The target is a UPF0033 domain-containing protein.

Target sequence: MTNPAEKPMNNHSGGTPSEDTSLDLSGVVCPINFVKTKLKLESLSSGQILRVVLDKGEPLRNVPRSIRQEGHAILYAEEHGEQGWLWIRKK

Starting nanobody, numbered sequentially along the chain: QLQLVESGGGLVQAGGSLRLSCTASGSAYAMGWFRQGPGKEREFVAYINLYDGSTYYADSVKGRFTISRDNAKNTLYLQMNSLKSEDTAVYYCAAFTGISLTRLVWGKGTRVTVSS

This is the structural model for those sequences.
Amino acid sequence: MTNPAEKPMNNHSGGTPSEDTSLDLSGVVCPINFVKTKLKLESLSSGQILRVVLDKGEPLRNVPRSIRQEGHAILYAEEHGEQGWLWIRKK
Amino acid sequence: QLQLVESGGGLVQAGGSLRLSCTASGSAYAMGWFRQGPGKEREFVAYINLYDGSTYYADSVKGRFTISRDNAKNTLYLQMNSLKSEDTAVYYCAAFTGISLTRLVWGKGTRVTVSS
Repeated sequence: MTNPAEKPMNNHSGGTPSEDTSLDLSGVVCPINFVKTKLKLESLSSGQILRVVLDKGEPLRNVPRSIRQEGHAILYAEEHGEQGWLWIRKK
Repeated sequence: QLQLVESGGGLVQAGGSLRLSCTASGSAYAMGWFRQGPGKEREFVAYINLYDGSTYYADSVKGRFTISRDNAKNTLYLQMNSLKSEDTAVYYCAAFTGISLTRLVWGKGTRVTVSS
């Protein structure tokens, strides 16, 4: 039996949010990853949740900031090896 | 406000070529091409960093499409070779003038139709 190392970036109770859709942006550079996230959120209704997979480093630093600037909420984040997963609620 | 004007779209047979142009009214940090096919979401095609010239392509177009620019004409190009029916889309020029979301500018788009 394997023990995956899951380390949430936040310390909130309630577990991992249940996403309505997801978008895998592993390997996608800035600012393309941000544009793809923005376009996907525009297709959602207010309150829907998008899970986004991003590489560590510049994507995890820049994409959440830009998403918050648009008024969306980042509900939860997890590290998964060389990637980070974000759960975003459409404003 | 930066303005982007695309041109070069049209009808072309599969296997053919087209060159798209995008003329910018001012400076940008980076520019790229996105496309939206029938019933699909707008997707990334190609990107160029205008500072260092580095480029990045969607896997579906690598080896067939080439992004380039002409600084004297302030014009971005997309050379599209070996066109396939799945390349049919409205192609949008995009410009990134800064980090802020209000600095992302889209062109109006130019339609490309690839017939078999």

All structures and binding changes described here come from computational prediction, not from measurement.

The first variant is Tyr47Ile/Leu101Glu. In the starting nanobody, Tyr47 rests on the target's Pro31 and Ile32, and Leu101 on its Phe34. The pair is predicted to destabilize the complex, so the starting design remains the incumbent. The variant cannot be placed reliably on the target. A charge beside a nonpolar ring may be costly, but either substitution could be responsible.

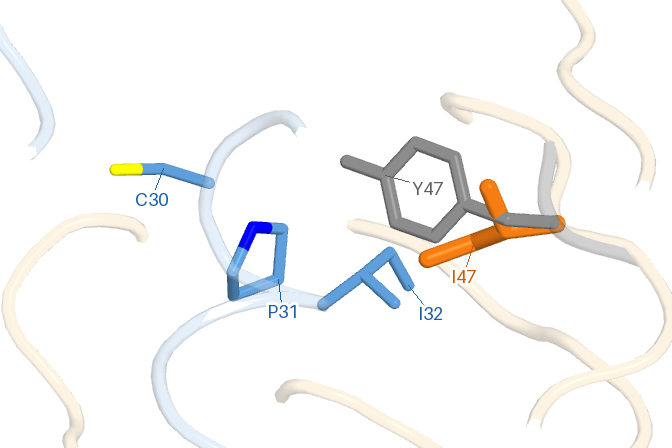
Tyr47Ile is overlaid on the earlier pose, with the old side chain gray, the new one orange, and target Cys30, Pro31 and Ile32 blue. Only one of the repeated predictions is pictured each time, with dashes for its possible hydrogen bonds; only those that persist from model to model count as bonds in the text.

Tyr56Met/Leu104Ile replaces a tyrosine touching target Val29 and a leucine touching target Val35 and Lys38. Predicted binding is about the same, and the incumbent stays. Met56 reaches target Ile32 as well as Val29, while Ile104 trades Lys38 for Phe34. The binder's Glu41 gains a hydrogen bond to target Ser43, and its Thr102 meets target Phe34, yet these additions bring no clear benefit.

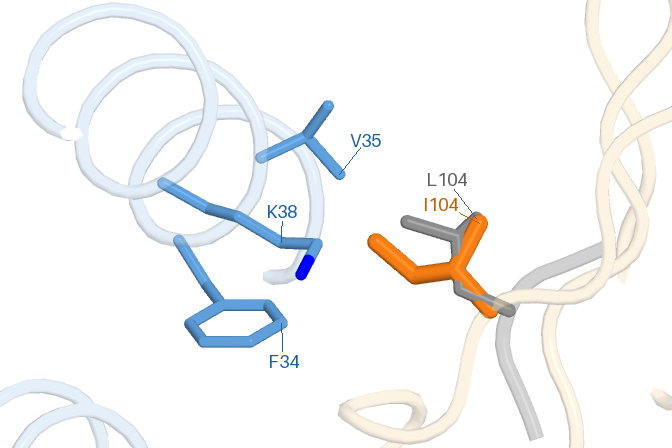
Leu104Ile is shown with target Phe34, Val35 and Lys38.

Phe96Asn/Leu101Gly alters the ring lying on target Pro31 and Val35, along with the leucine on target Phe34. This is a poorer predicted binder, with no dependable pose. Removing two large nonpolar side chains plausibly leaves this hydrophobic patch less well covered.

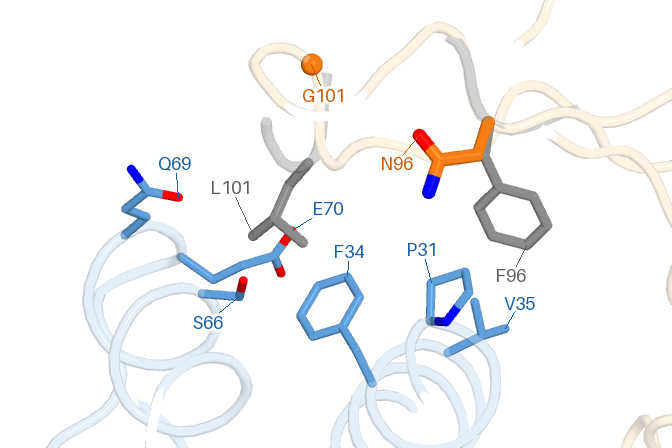
Phe96Asn/Leu101Gly is overlaid on the earlier pose near target Pro31, Phe34 and Val35.

Leu101His/Leu104Pro exchanges the leucines that together cover target Phe34, Val35 and Lys38. The substitutions are predicted to destabilize the complex, and their contacts are uncertain. Histidine is more polar than leucine, and proline at 104 may distort the binding loop.

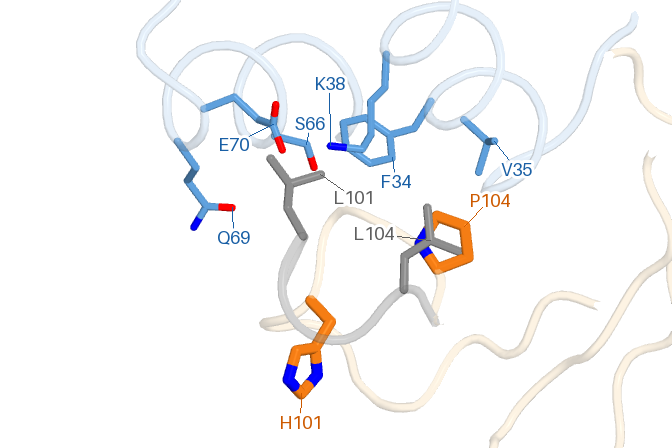
Leu101His/Leu104Pro is superimposed on the earlier pose beside target Phe34, Val35 and Lys38.

Leu101Ala/Leu104Ile changes the same leucines over the same patch. Predicted stability hardly moves, so neither substitution is kept. Ala101 touches target Pro31, Ile104 spans target Phe34, Val35 and Lys38, and binder Glu41 hydrogen-bonds to target Ser43. Isoleucine may make up for the packing given up at 101.

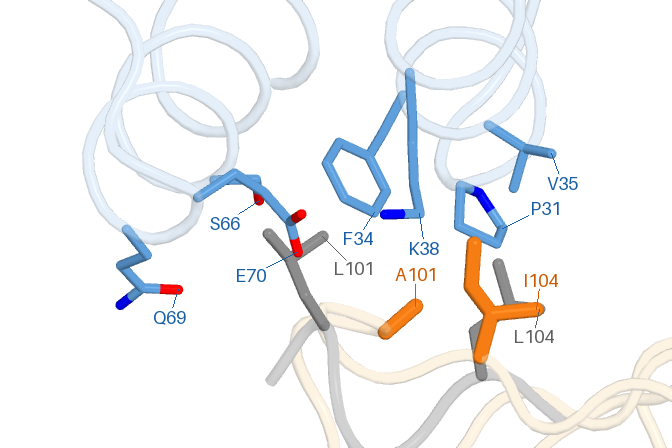
Leu101Ala/Leu104Ile appears with target Pro31, Phe34, Val35 and Lys38.

In Tyr47Thr/Leu104Ser, small hydroxyl-bearing residues replace the ring on target Pro31 and Ile32 and the leucine on target Val35 and Lys38. The result is a poorer predicted binder whose placement is unclear. Serine probably covers the valine and the lysine's hydrocarbon stem less well, though its effect is not isolated.

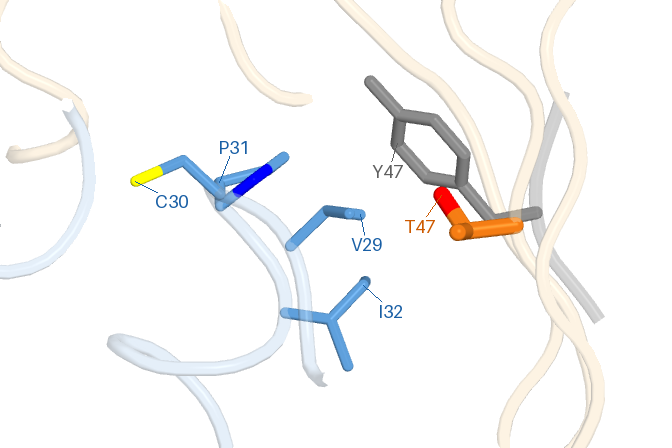
Tyr47Thr is drawn beside target Val29, Cys30, Pro31 and Ile32.

Tyr47Glu/Leu101Lys puts charges where the binder touches target Pro31, Ile32 and Phe34. It is predicted to destabilize the complex. No trustworthy pose emerges, but these nonpolar neighbors would offer little to repay stripping water from a charged group.

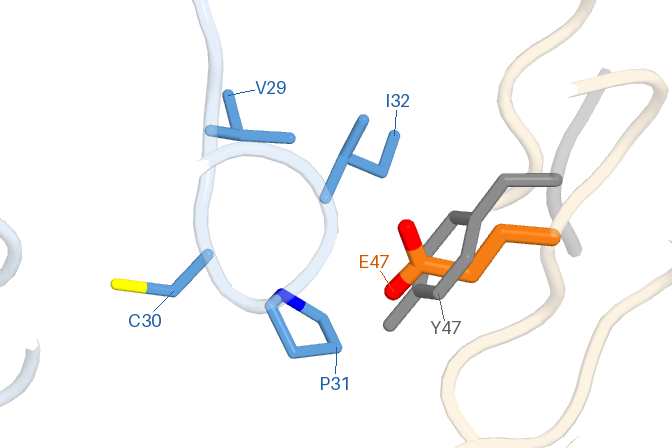
Tyr47Glu is shown with target Val29, Cys30, Pro31 and Ile32.

Next, Phe96His/Leu101Trp changes the ring on target Pro31 and Val35 and enlarges the residue on target Phe34. The variant is a poorer predicted binder, and its geometry is unresolved. Histidine may be too polar for its site, or tryptophan too bulky.

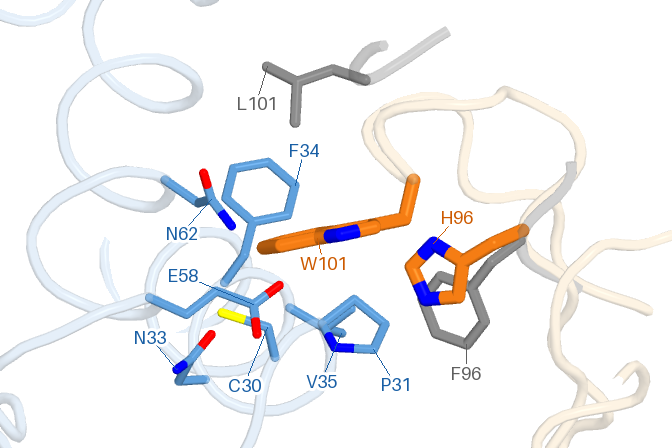
Phe96His/Leu101Trp is laid onto the earlier pose near target Pro31, Phe34, Val35 and Asn62.

Tyr47Val/Phe96Thr replaces two rings that share target Pro31 and extend to Ile32 and Val35, respectively. Together the substitutions are predicted to destabilize the complex, leaving no reliable contacts to inspect. Every variant lacking Phe96 has lost ground, which suggests that this ring matters, although it never changes alone.

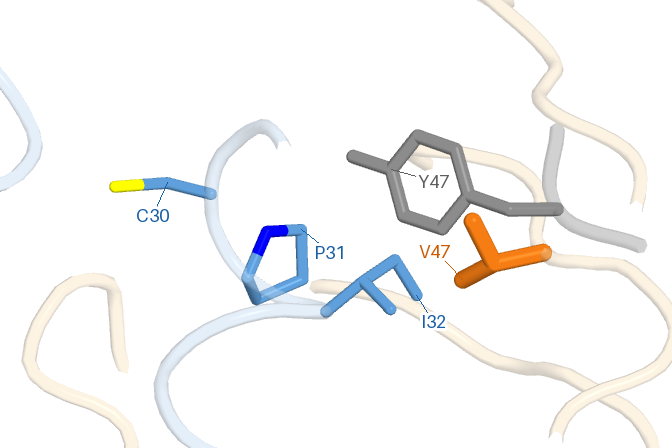
Tyr47Val appears beside target Cys30, Pro31 and Ile32.

Tyr47Ile/Tyr56His swaps out the tyrosine on target Pro31 and Ile32 and the one on target Val29. Predicted binding is roughly unchanged, and the incumbent is retained. The pose is uncertain, so contacts cannot explain the result. It does hint that Tyr47 is replaceable, and that Leu101Glu was the greater burden in the first variant.

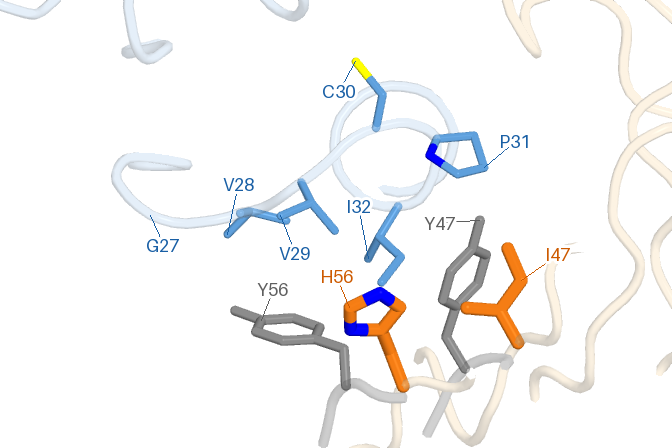
Tyr47Ile/Tyr56His is shown along the target stretch from Gly27 to Ile32.

Tyr51Arg/Leu101Ala involves a tyrosine with no consistent target contact and the leucine on target Phe34. It is neither a better nor a poorer predicted binder, and is set aside. Arg51 finds no lasting partner either, while Ala101 again meets target Pro31. Position 101 apparently does not require a large side chain.

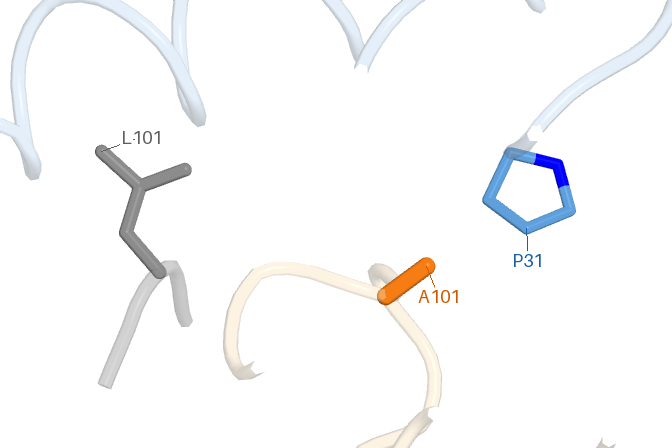
Leu101Ala is shown by target Pro31, with the old binder overlaid on the new pose.

Thr102Pro/Leu104Val changes a threonine without a regular partner on the target and shortens the leucine on target Val35 and Lys38. This far better predicted binder becomes the incumbent. Pro102 sits against target Phe34 and Asn62, and its backbone hydrogen-bonds to Ser66. Val104 covers target Phe34, Val35 and Lys38. In addition, binder Leu101 reaches target Arg65, and binder Glu41 bonds to target Ser43. Proline may hold the loop in a fitting shape while valine preserves the nonpolar packing, but the gain belongs to the pair.

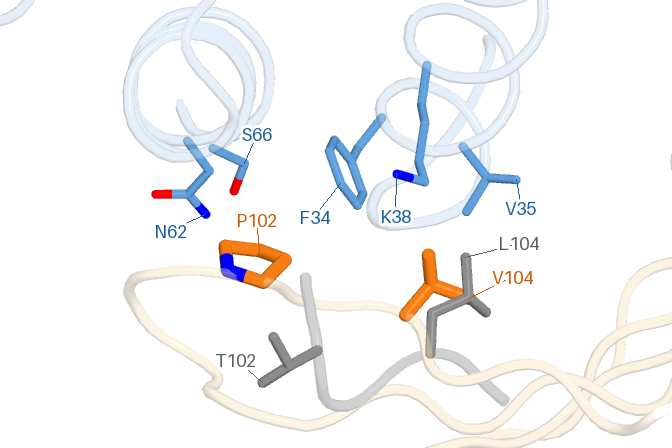
Thr102Pro/Leu104Val is drawn with target Phe34, Val35, Lys38, Asn62 and Ser66.

On this new background, Arg103Glu/Val104Thr reverses the charge of a residue grazing target Phe34 and Gln69, and alters the valine on target Phe34, Val35 and Lys38. It is predicted to destabilize the complex severely, and yields no credible pose. Threonine resembles valine in shape but would bring a hydroxyl to a nonpolar surface. The charge reversal could also contribute.

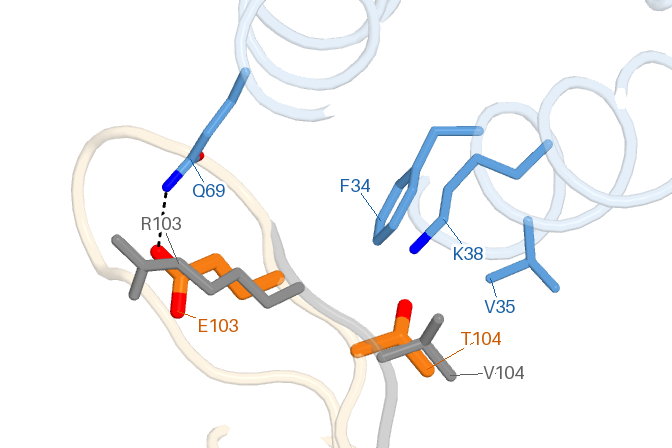
Arg103Glu/Val104Thr appears with target Phe34, Val35, Lys38 and Gln69.

Ser100Gln/Leu101Gly replaces a serine whose backbone hydrogen-bonds to target Arg65 and a leucine now lying against target Arg65 and Ser66. The pair is predicted to stabilize the complex and is carried forward. The Gln100 backbone bonds to target Gln69, Gly101 only brushes target Asn62, Ser66 and Gln69, and Pro102 gains target Pro31. Binder Phe34 loses target Leu39, and the bond from binder Glu41 to target Ser43 disappears. A smaller residue at 101 may let the proline-containing loop settle more comfortably.

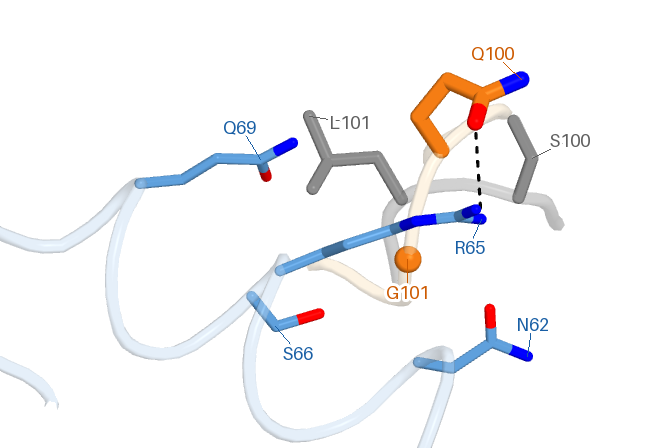
Ser100Gln/Leu101Gly is shown beside target Asn62, Arg65, Ser66 and Gln69.

Gln100Leu/Pro102Gly changes the residue bonded to target Gln69 and the proline that touches target Pro31, Phe34 and Asn62 and bonds to Ser66. A far poorer predicted binder results, with no settled placement. Glycine offers neither proline's packing surface nor its rigidity, a likely cost, though Leu100 may share the blame.

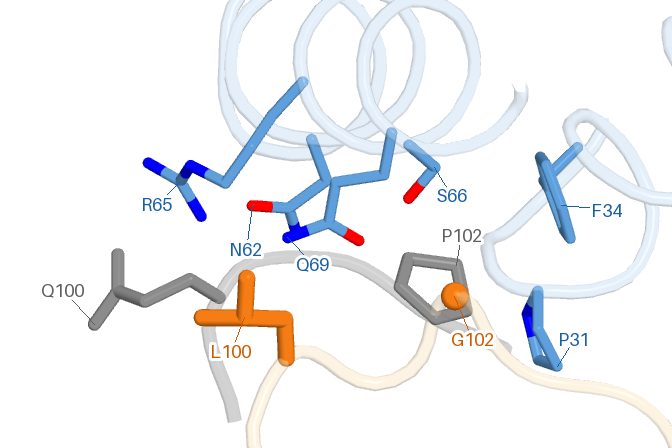
Gln100Leu/Pro102Gly is drawn with target Pro31, Phe34, Asn62, Arg65, Ser66 and Gln69.

Tyr47Glu/Pro102Gly replaces that same proline together with the tyrosine on target Pro31 and Ile32. It is predicted to destabilize the complex greatly, and the new contacts cannot be assigned. Two large losses sharing Pro102Gly point toward the proline, although glutamate beside a nonpolar patch may hurt too.

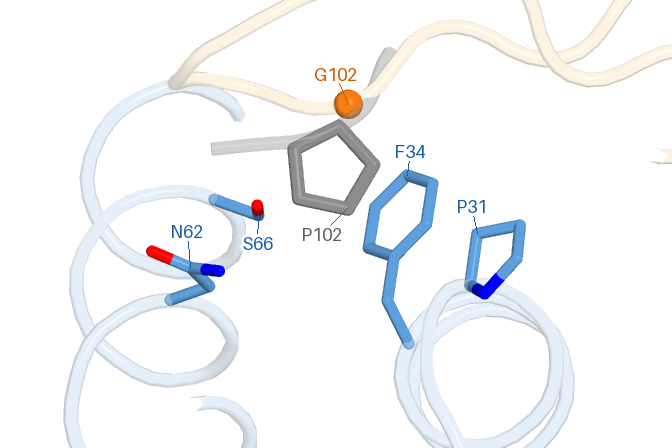
Pro102Gly appears among target Pro31, Phe34, Asn62 and Ser66.

Tyr47Asn/Gly101Ala changes the tyrosine on target Pro31 and Ile32 and the glycine skimming target Asn62, Ser66 and Gln69. It is a better predicted binder and takes over as incumbent. Asn47 keeps only Ile32, while Ala101 leans on target Arg65 and makes a backbone hydrogen bond to Gln69, replacing the one from Gln100. The binder's Tyr29, Phe34 and Tyr56 pick up target Pro31, Leu39 and Ile32, respectively. Alanine may steady the loop while other rings cover for Tyr47, but the two effects cannot be separated.

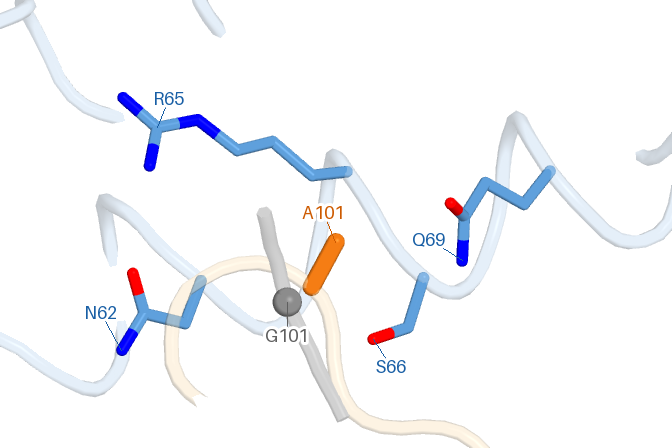
Gly101Ala is shown with target Asn62, Arg65, Ser66 and Gln69.

This incumbent is the best design overall. It carries Tyr47Asn/Ser100Gln/Leu101Ala/Thr102Pro/Leu104Val and is a far better predicted binder than the starting nanobody, with a confidently modelled interface.

Final sequence: QLQLVESGGGLVQAGGSLRLSCTASGSAYAMGWFRQGPGKEREFVANINLYDGSTYYADSVKGRFTISRDNAKNTLYLQMNSLKSEDTAVYYCAAFTGIQAPRVVWGKGTRVTVSS

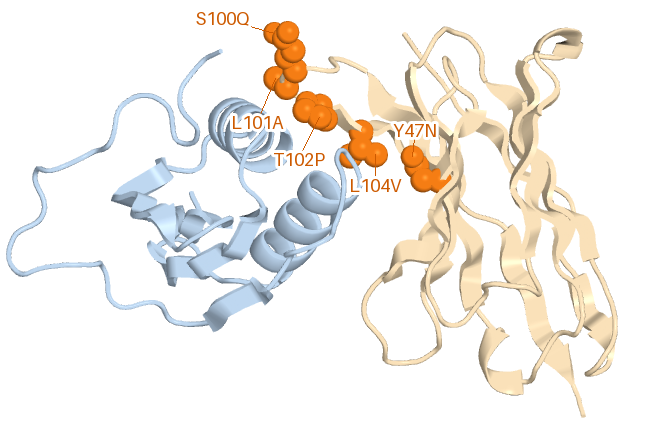
The whole final complex shows the target in pale blue and the binder in pale orange, with substituted side chains as orange spheres.

Against this target, the predictions favor nonpolar cover for the surface formed by its Val29, Pro31, Ile32, Phe34, Val35 and Leu39. The binder supplies this through aromatic residues at 29, 34, 44, 56, 96 and 106 and an aliphatic residue at 104, valine in the best design. They also favor proline at 102 with a small neighbor at 101, in a loop whose backbone, from Ile99 to Pro102, hydrogen-bonds to the target's helical Asn62, Arg65, Ser66 and Gln69.

Binder positions 47 and 56 can do without tyrosine in some combinations. The changes to avoid, all inferred from paired substitutions, are charges at 47 or 101, polar replacements for Phe96, glycine at 102, a polar residue or proline at 104, and possibly glutamate at 103.